# Shaping a nanobody against a bacterial PH domain-containing protein

The target is a bacterial PH domain-containing protein: MAKLDLREGEELIEQAAVSHVKKVLIMPQANPGNLFVTNQRVVFRPTQGRPSSQFEYELSDLRSFSVGMASTITLHTKSGEEHKITGMFNKKLISALEKAGLAQE

The starting binder is a nanobody: QLQLVESGGGLVQAGGSMRLSCAASRNIEFYLVGWHRQAPGKQRELVAKILLAEIDYADSVKGRFTISRDNTKNTVYLQMNSLKVEDTAVYYCAAATIDEKRDYWGQGTQVTVSS

The two are predicted to dock like this:
Amino acid sequence: MAKLDLREGEELIEQAAVSHVKKVLIMPQANPGNLFVTNQRVVFRPTQGRPSSQFEYELSDLRSFSVGMASTITLHTKSGEEHKITGMFNKKLISALEKAGLAQE
Amino acid sequence: QLQLVESGGGLVQAGGSMRLSCAASRNIEFYLVGWHRQAPGKQRELVAKILLAEIDYADSVKGRFTISRDNTKNTVYLQMNSLKVEDTAVYYCAAATIDEKRDYWGQGTQVTVSS
């Protein structure tokens, strides 16, 4: 069971088993792991995915998210980075991102 | 432009099996491909998806349905076993690359499971 050590005052909104998909040159690279949405941050921790696929953003560093086919979510950071997430739980995850205050594009 | 054509749907008795095909107009090896379904009066739902070797299924079909791909034929399949009346729906094939925002959808194929 994957865990995120929560900070004082931090509450977990949703945890989902997902895949963080990165493009390496022309090929997709799928990185299984867990996505945690809290009232303070969004965190991805790989399980079978590569360690370099991990990320952690304070909510204030995130701009928005968008949704595509097959329950795909793209997180958009204020610095212009994009993180593509796939999984079978994206309706609950979408609700959690909205509850955390992210706008859907 | 990518075109997707579903085939293989029809009428089947509960407990039966059926195989759907999604033929693509070009190579889709690096695409995310998903089978979705929509029953009358319900929202479209993801049933199964495949990206390279990564395969996922909705809980309602796990153990009964199998998604697979033959890249030499540019075709993705959905093998449906132990069919139930609640599997009755229009089944859609969809595909997208990871870095493009455009999704491609087929026109759908009807699957009707009778008791």
């Amino acid at each position: 069971m994957a865990k995120l050590d929560l900070r004082e005052g931090e509450e977990l909104i949703e945890q989902a088993a997902v895949s963080h998909v990165k493009k390496v040159l022309i090929m997709p690279q799928a990185n299984p792991g867990n996505l945690f949405v809290t009232n303070q941050r969004v965190v991805f921790r790989p399980t079978q995915g590569r360690p370099s696929s991990q990320f952690e953003y304070e909510l204030s560093d995130l701009r928005s998210f968008s949704v595509g086919m097959a329950s795909t979510i793209t997180l958009h950071t204020k610095s212009g980075e994009e993180h593509k997430i796939t999984g079978m739980f994206n309706k609950k995850l979408i609700s959690a991102l909205e509850k955390a205050g992210l706008a859907q594009e | 432009q990518l075109q997707l054509v579903e085939s293989g749907g029809g009428l089947v008795q509960a407990g039966g099996s059926m195989r759907l095909s999604c033929a693509a107009s070009r190579n889709i090896e690096f695409y995310l491909v998903g089978w979705h379904r929509q029953a009358p009066g319900k929202q479209r739902e993801l049933v199964a998806k495949i990206l390279l070797a990564e395969i996922d299924y909705a809980d309602s079909v796990k153990g009964r349905f199998t998604i697979s791909r033959d890249n030499t034929k540019n075709t993705v399949y959905l093998q449906m076993n132990s069919l139930k009346v609640e599997d009755t729906a229009v089944y859609y094939c969809a595909a997208a690359t990871i870095d493009e925002k455009r999704d491609y959808w087929g026109q759908g194929t009807q699957v009707t499971v009778s008791s």

At the site, target M69 lies against binder L32, H36, A94, A96, D103 and W105. Target P28 meets binder F30, L51 and L52, while target M88 meets binder L46, K49 and D56.

All structures and binding effects here are computed, not measured. Numbering is sequential along each chain, and residues belong to the binder unless marked as the target's. Each variant is compared with the parent sequence, the best design so far.

## Y57F+I98V

Does the Y57F+I98V variant lose affinity for the target?

Result: No, predicted affinity is about the same, and the parent sequence stays. In CDR3, the smaller V98 keeps both the contact with target V21 and the backbone hydrogen bond to target K84, which may explain the tolerance. Either ring at 57 only grazes target M88.

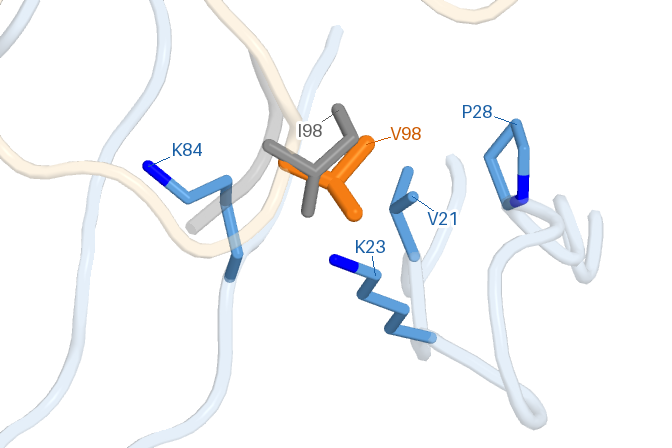
I98V beside target V21, K23, P28 and K84, with the old side chain gray, the new orange and target residues blue. Each close-up shows one of several predicted models, with close polar atoms joined by dashes; the discussion ignores those that don't recur across predictions.

## F30I+L52K+A96K+D103M

What's the likely effect of F30I+L52K+A96K+D103M?

Result: Likely a large loss in binding, with no reliable placement on the target. Lysines replace nonpolar residues touching target P28 and M69, where burying charge is probably costly.

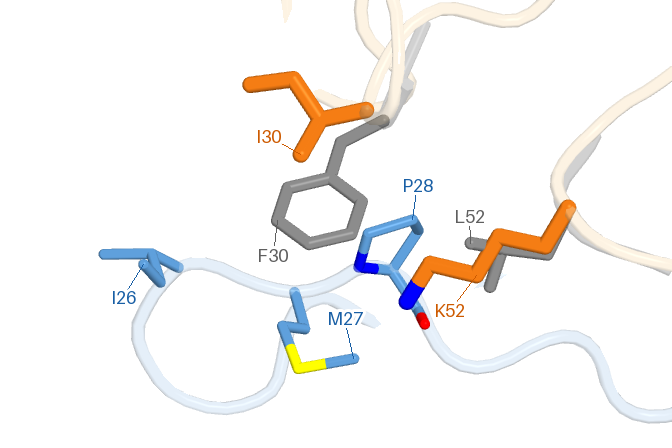
F30I+L52K overlaid on the parent's pose, near target I26, M27 and P28.

## L51I+D103M

Should we consider L51I+D103M a downgrade?

Result: Yes, a steep predicted downgrade, without a convincing complex. In the parent, L51 touches target V21 and P28, and D103 hydrogen-bonds to the backbone of target M69. Methionine is poorly suited to that bond, though isoleucine's different branching could also hurt.

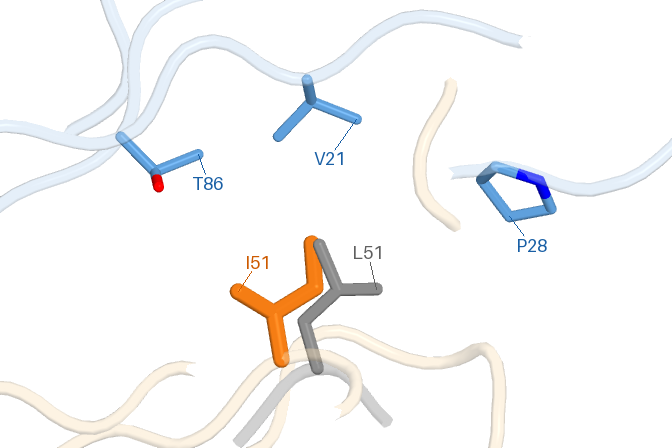
L51I beside target V21, P28 and T86.

## F30Y+K49Y+A58V+D103I

Does F30Y+K49Y+A58V+D103I lose affinity?

Result: Yes, predicted affinity falls sharply, and the binding geometry is uncertain. Tyrosine may not fit where K49 lies along target A70, G87 and M88, and isoleucine removes the carboxylate at 103.

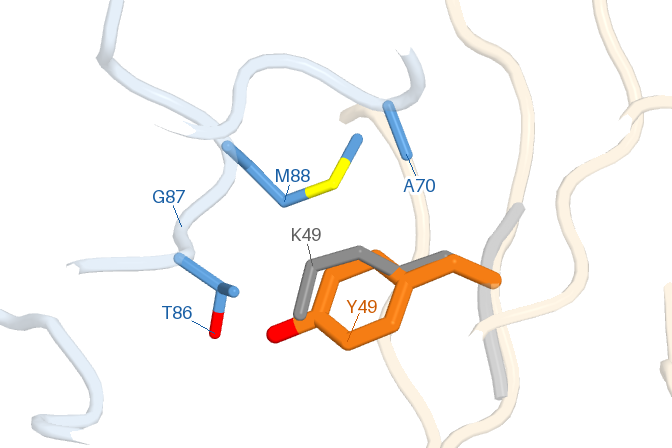
K49Y overlaid on the parent's pose, near target A70, G87 and M88.

## L32H+A58F

What should we expect from L32H+A58F?

Result: Likely much weaker binding, with no dependable pose. CDR1's L32 rests against target M69 and A70, nonpolar partners that may suit histidine poorly. Added bulk at 58, near target M88, could contribute.

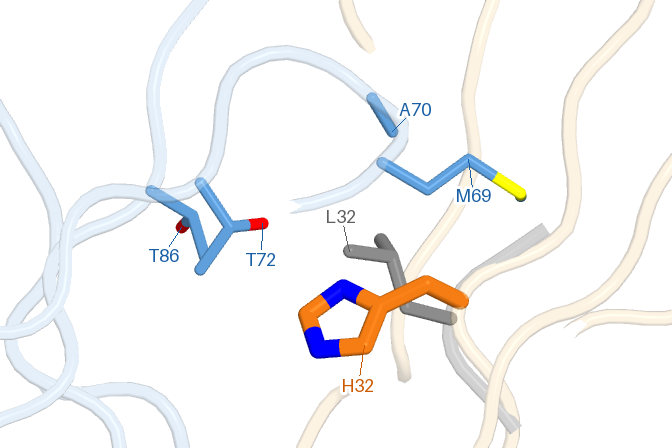
L32H beside target M69 and A70.

## F30L+L52I+A96F+I98D

Is F30L+L52I+A96F+I98D a step down?

Result: Yes, a large predicted drop, and no trustworthy complex emerges. Phenylalanine may crowd target M69, while aspartate puts charge where I98 covers target V21.

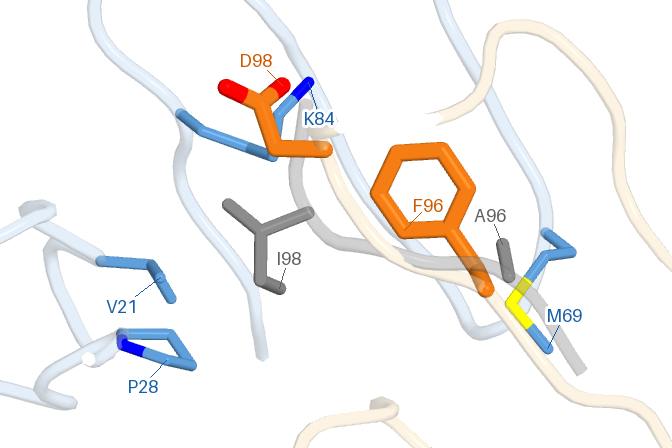
A96F+I98D near target V21, M69 and K84.

## A53D+E54M

Does the A53D+E54M variant lose affinity?

Result: No, it gains predicted affinity and becomes the parent sequence. In CDR2, position 54 trades a hydrogen bond to target S19 for packing against target A30 and T86. D53 makes no lasting contact, so methionine's nonpolar packing is a plausible explanation, though neither mutation is tested alone.

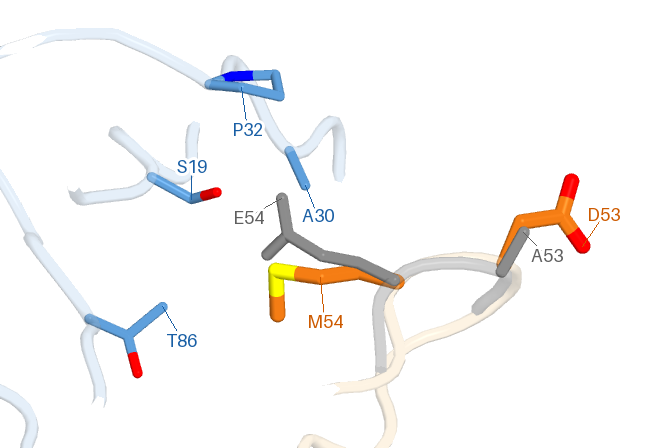
A53D+E54M near target S19, A30 and T86.

## F30T+V33I+L51F+A96F

What's the likely effect of F30T+V33I+L51F+A96F?

Result: Likely a severe loss in binding, leaving the pose unresolved. Threonine removes the ring lying on target M27 and P28, while larger residues may overfill the spaces beside target V21 and M69.

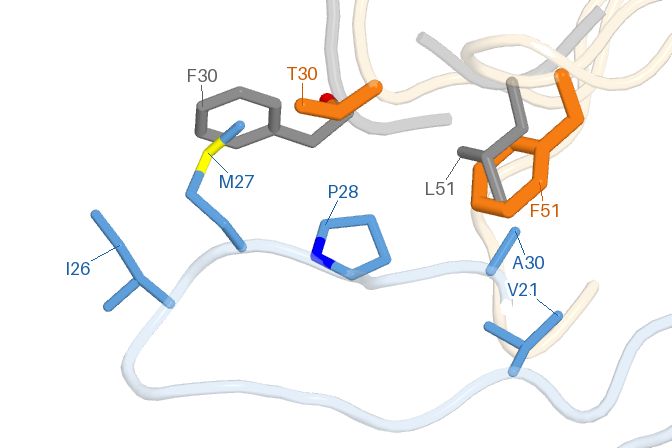
F30T+L51F near target V21, M27 and P28.

## Y57H+A95V+D103T

Should Y57H+A95V+D103T count as a downgrade?

Result: Yes, a major predicted downgrade. Positions 57 and 95 remain marginal contacts. T103 still touches target M69 but loses the hydrogen bond to its backbone. H36's bond to target A70 and D99's salt bridge to target K23 also disappear, and new hydrogen bonds from E100 apparently cannot compensate.

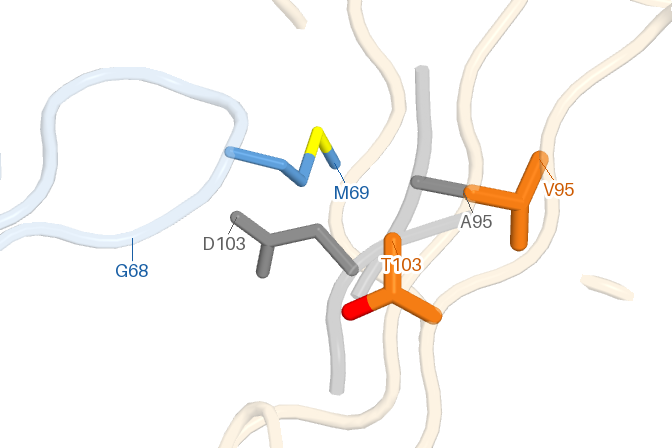
A95V+D103T beside target G68 and M69.

## D53G+M54E+D56M+I98V

Does D53G+M54E+D56M+I98V cost affinity?

Result: Yes, much predicted affinity is lost. Position 54 returns to bonding target S19 and gives up target A30 and T86. M56 adds contact with target G87, and V98 exchanges target P28 for target K23. The loss fits a useful role for M54 without proving it.

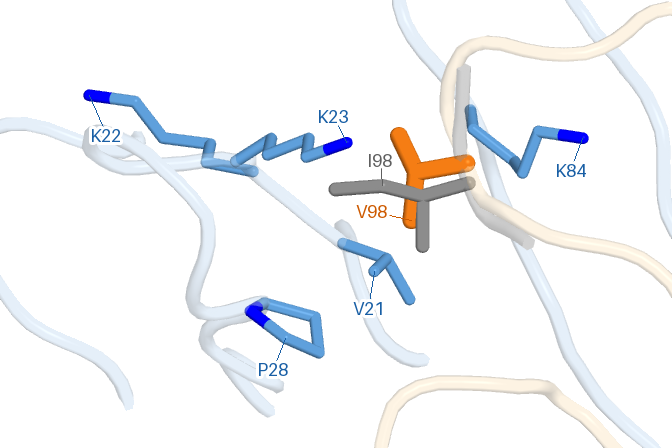
I98V among target V21, K23, P28 and K84.

## K49N+L52W+A58M+D99E

What is K49N+L52W+A58M+D99E likely to do?

Result: Likely weaken binding greatly. The shorter N49 abandons lysine's packing on target A70, G87 and M88, and H36 loses its bond to target A70. These losses seem to outweigh W52's new hydrogen bond to the backbone of target P28. E99 preserves the salt bridge.

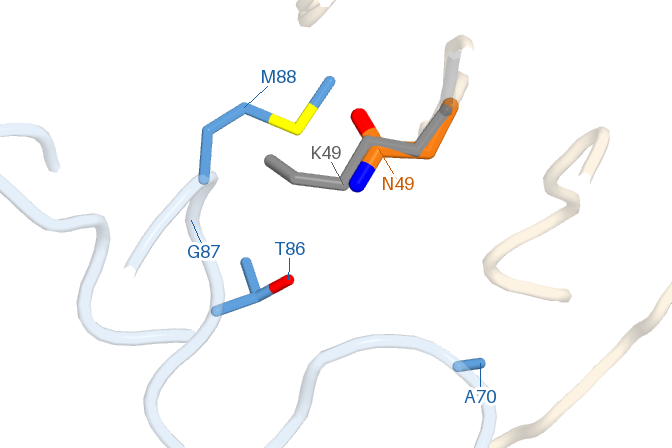
K49N beside target A70, T86, G87 and M88.

## D56N+T97D+D103E

Is D56N+T97D+D103E a downgrade from the parent sequence?

Result: No, a predicted upgrade, and all three mutations carry forward. E103 keeps the bond to the backbone of target M69 and also reaches target G68. D97 takes over the salt bridge to target K23 from D99, while N56 stays against target M88. Their individual contributions cannot be separated.

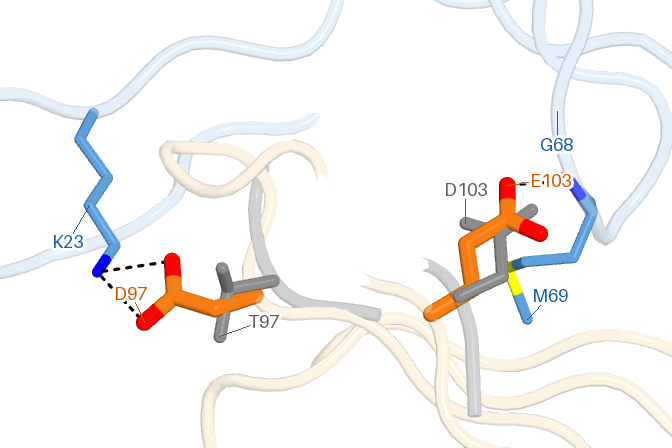
T97D+D103E near target K23, G68 and M69.

## L52G+N56M+I98Y+D99Y

Does the L52G+N56M+I98Y+D99Y variant lose affinity?

Result: Yes, predicted affinity drops. Glycine has no side chain to cover target P28. Both tyrosines touch target K23, but its salt bridge with D97 is gone. Extra packing on target G87 apparently falls short of replacing these contacts.

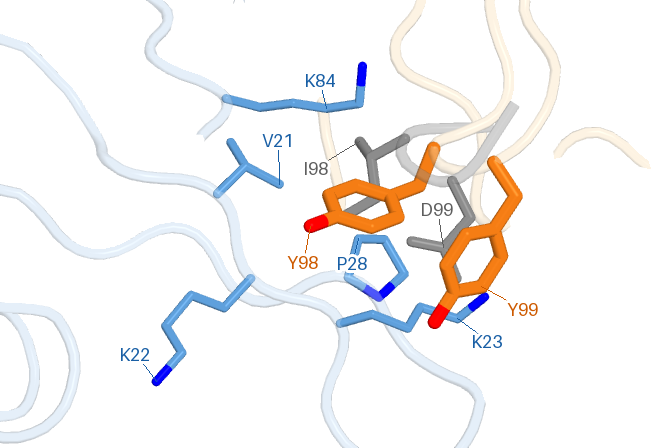
I98Y+D99Y near target V21, K23 and K84.

## L32P+L52Y+Y57L+D97A

What's the likely effect of L32P+L52Y+Y57L+D97A?

Result: Likely a large loss in binding, with no credible docked arrangement. Proline may distort the backbone where L32 meets target M69 and A70, and alanine cannot form D97's salt bridge.

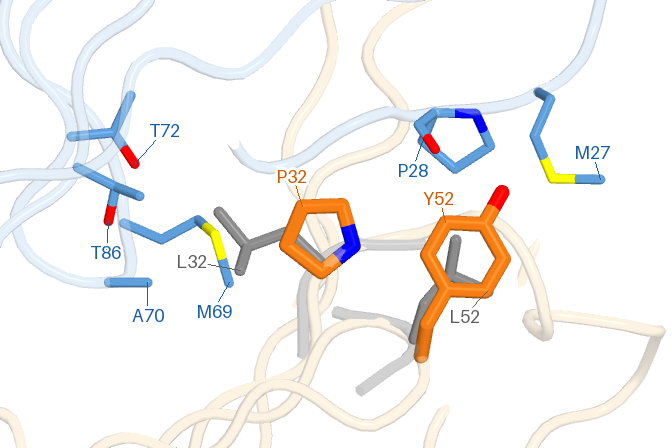
L32P+L52Y overlaid on the parent's pose, near target P28, M69 and A70.

## Y31S+L52P+A58L+E103D

Should we call Y31S+L52P+A58L+E103D a downgrade?

Result: No, it is a predicted upgrade and the new parent sequence. P52 touches target M27 as well as target P28. Its neighbor D53 now meets target Q29 and hydrogen-bonds to the backbone of target A30, suggesting that proline favorably shapes CDR2. L58 retains contact with target F89, D103 keeps glutamate's contacts, and S31 has no stable partner. The gain comes despite losing D97's salt bridge.

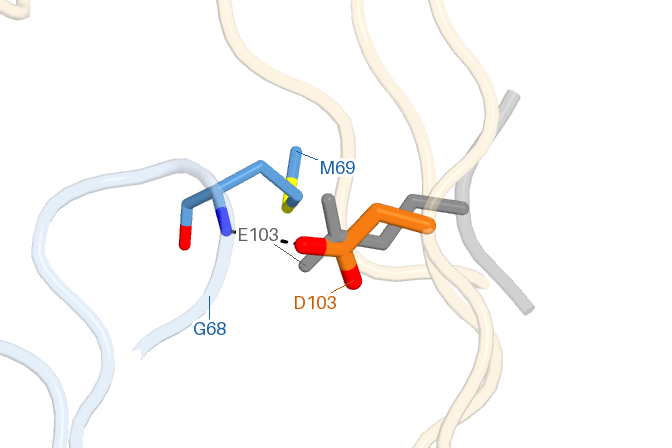
E103D beside target G68 and M69.

## F30M+K49T+D53L

Does F30M+K49T+D53L lose affinity?

Result: Yes, predicted affinity falls steeply. M30 no longer reaches target I26, T49 loses lysine's hydrogen bonds to target T86 and G87, and L53 lets go of target Q29 and A30. Any of these could matter.

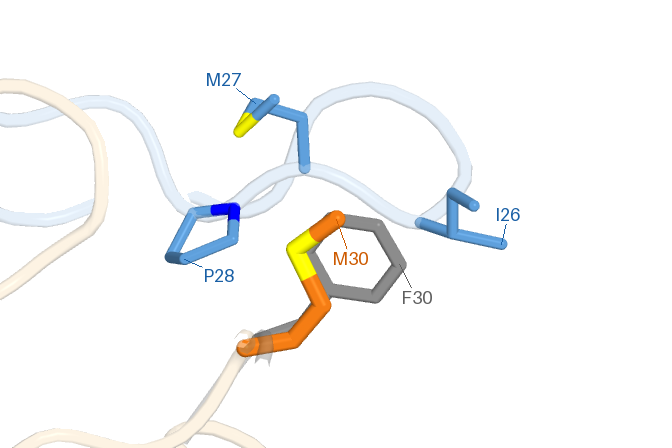
F30M beside target I26, M27 and P28.

## What does this target want from a binder?

The best design, predicted to bind far better than the start, carries Y31S+L52P+A53D+E54M+D56N+A58L+T97D: QLQLVESGGGLVQAGGSMRLSCAASRNIEFSLVGWHRQAPGKQRELVAKILPDMINYLDSVKGRFTISRDNTKNTVYLQMNSLKVEDTAVYYCAAADIDEKRDYWGQGTQVTVSS

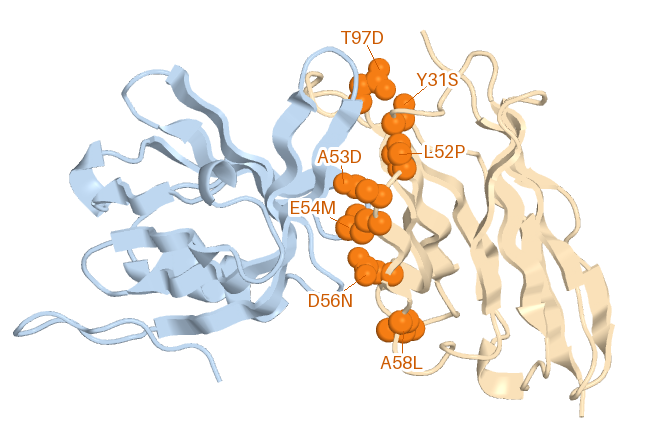
The final complex, with the target pale blue, the binder pale orange and side chains differing from the start as orange spheres.

Because the mutations come in groups, each positional preference is an inference. Around target M69 and A70, the predictions favor nonpolar L32, small A96 and an aspartate or glutamate at 103 that bonds to the target backbone, supported by framework H36 and W105. Over target V21, M27 and P28, they favor nonpolar packing from F30, L51, P52 and I98.

In CDR2, they also favor the long, hydrogen-bonding K49 beside target T86 and G87, with D53 and M54 at target A30. Every improved design keeps an aspartate at 97 or 99 paired with target K23.

The predictions argue against replacing F30, L32, K49 or L51, enlarging A96, or removing the acid at 103: every variant that includes one of these changes fares far worse.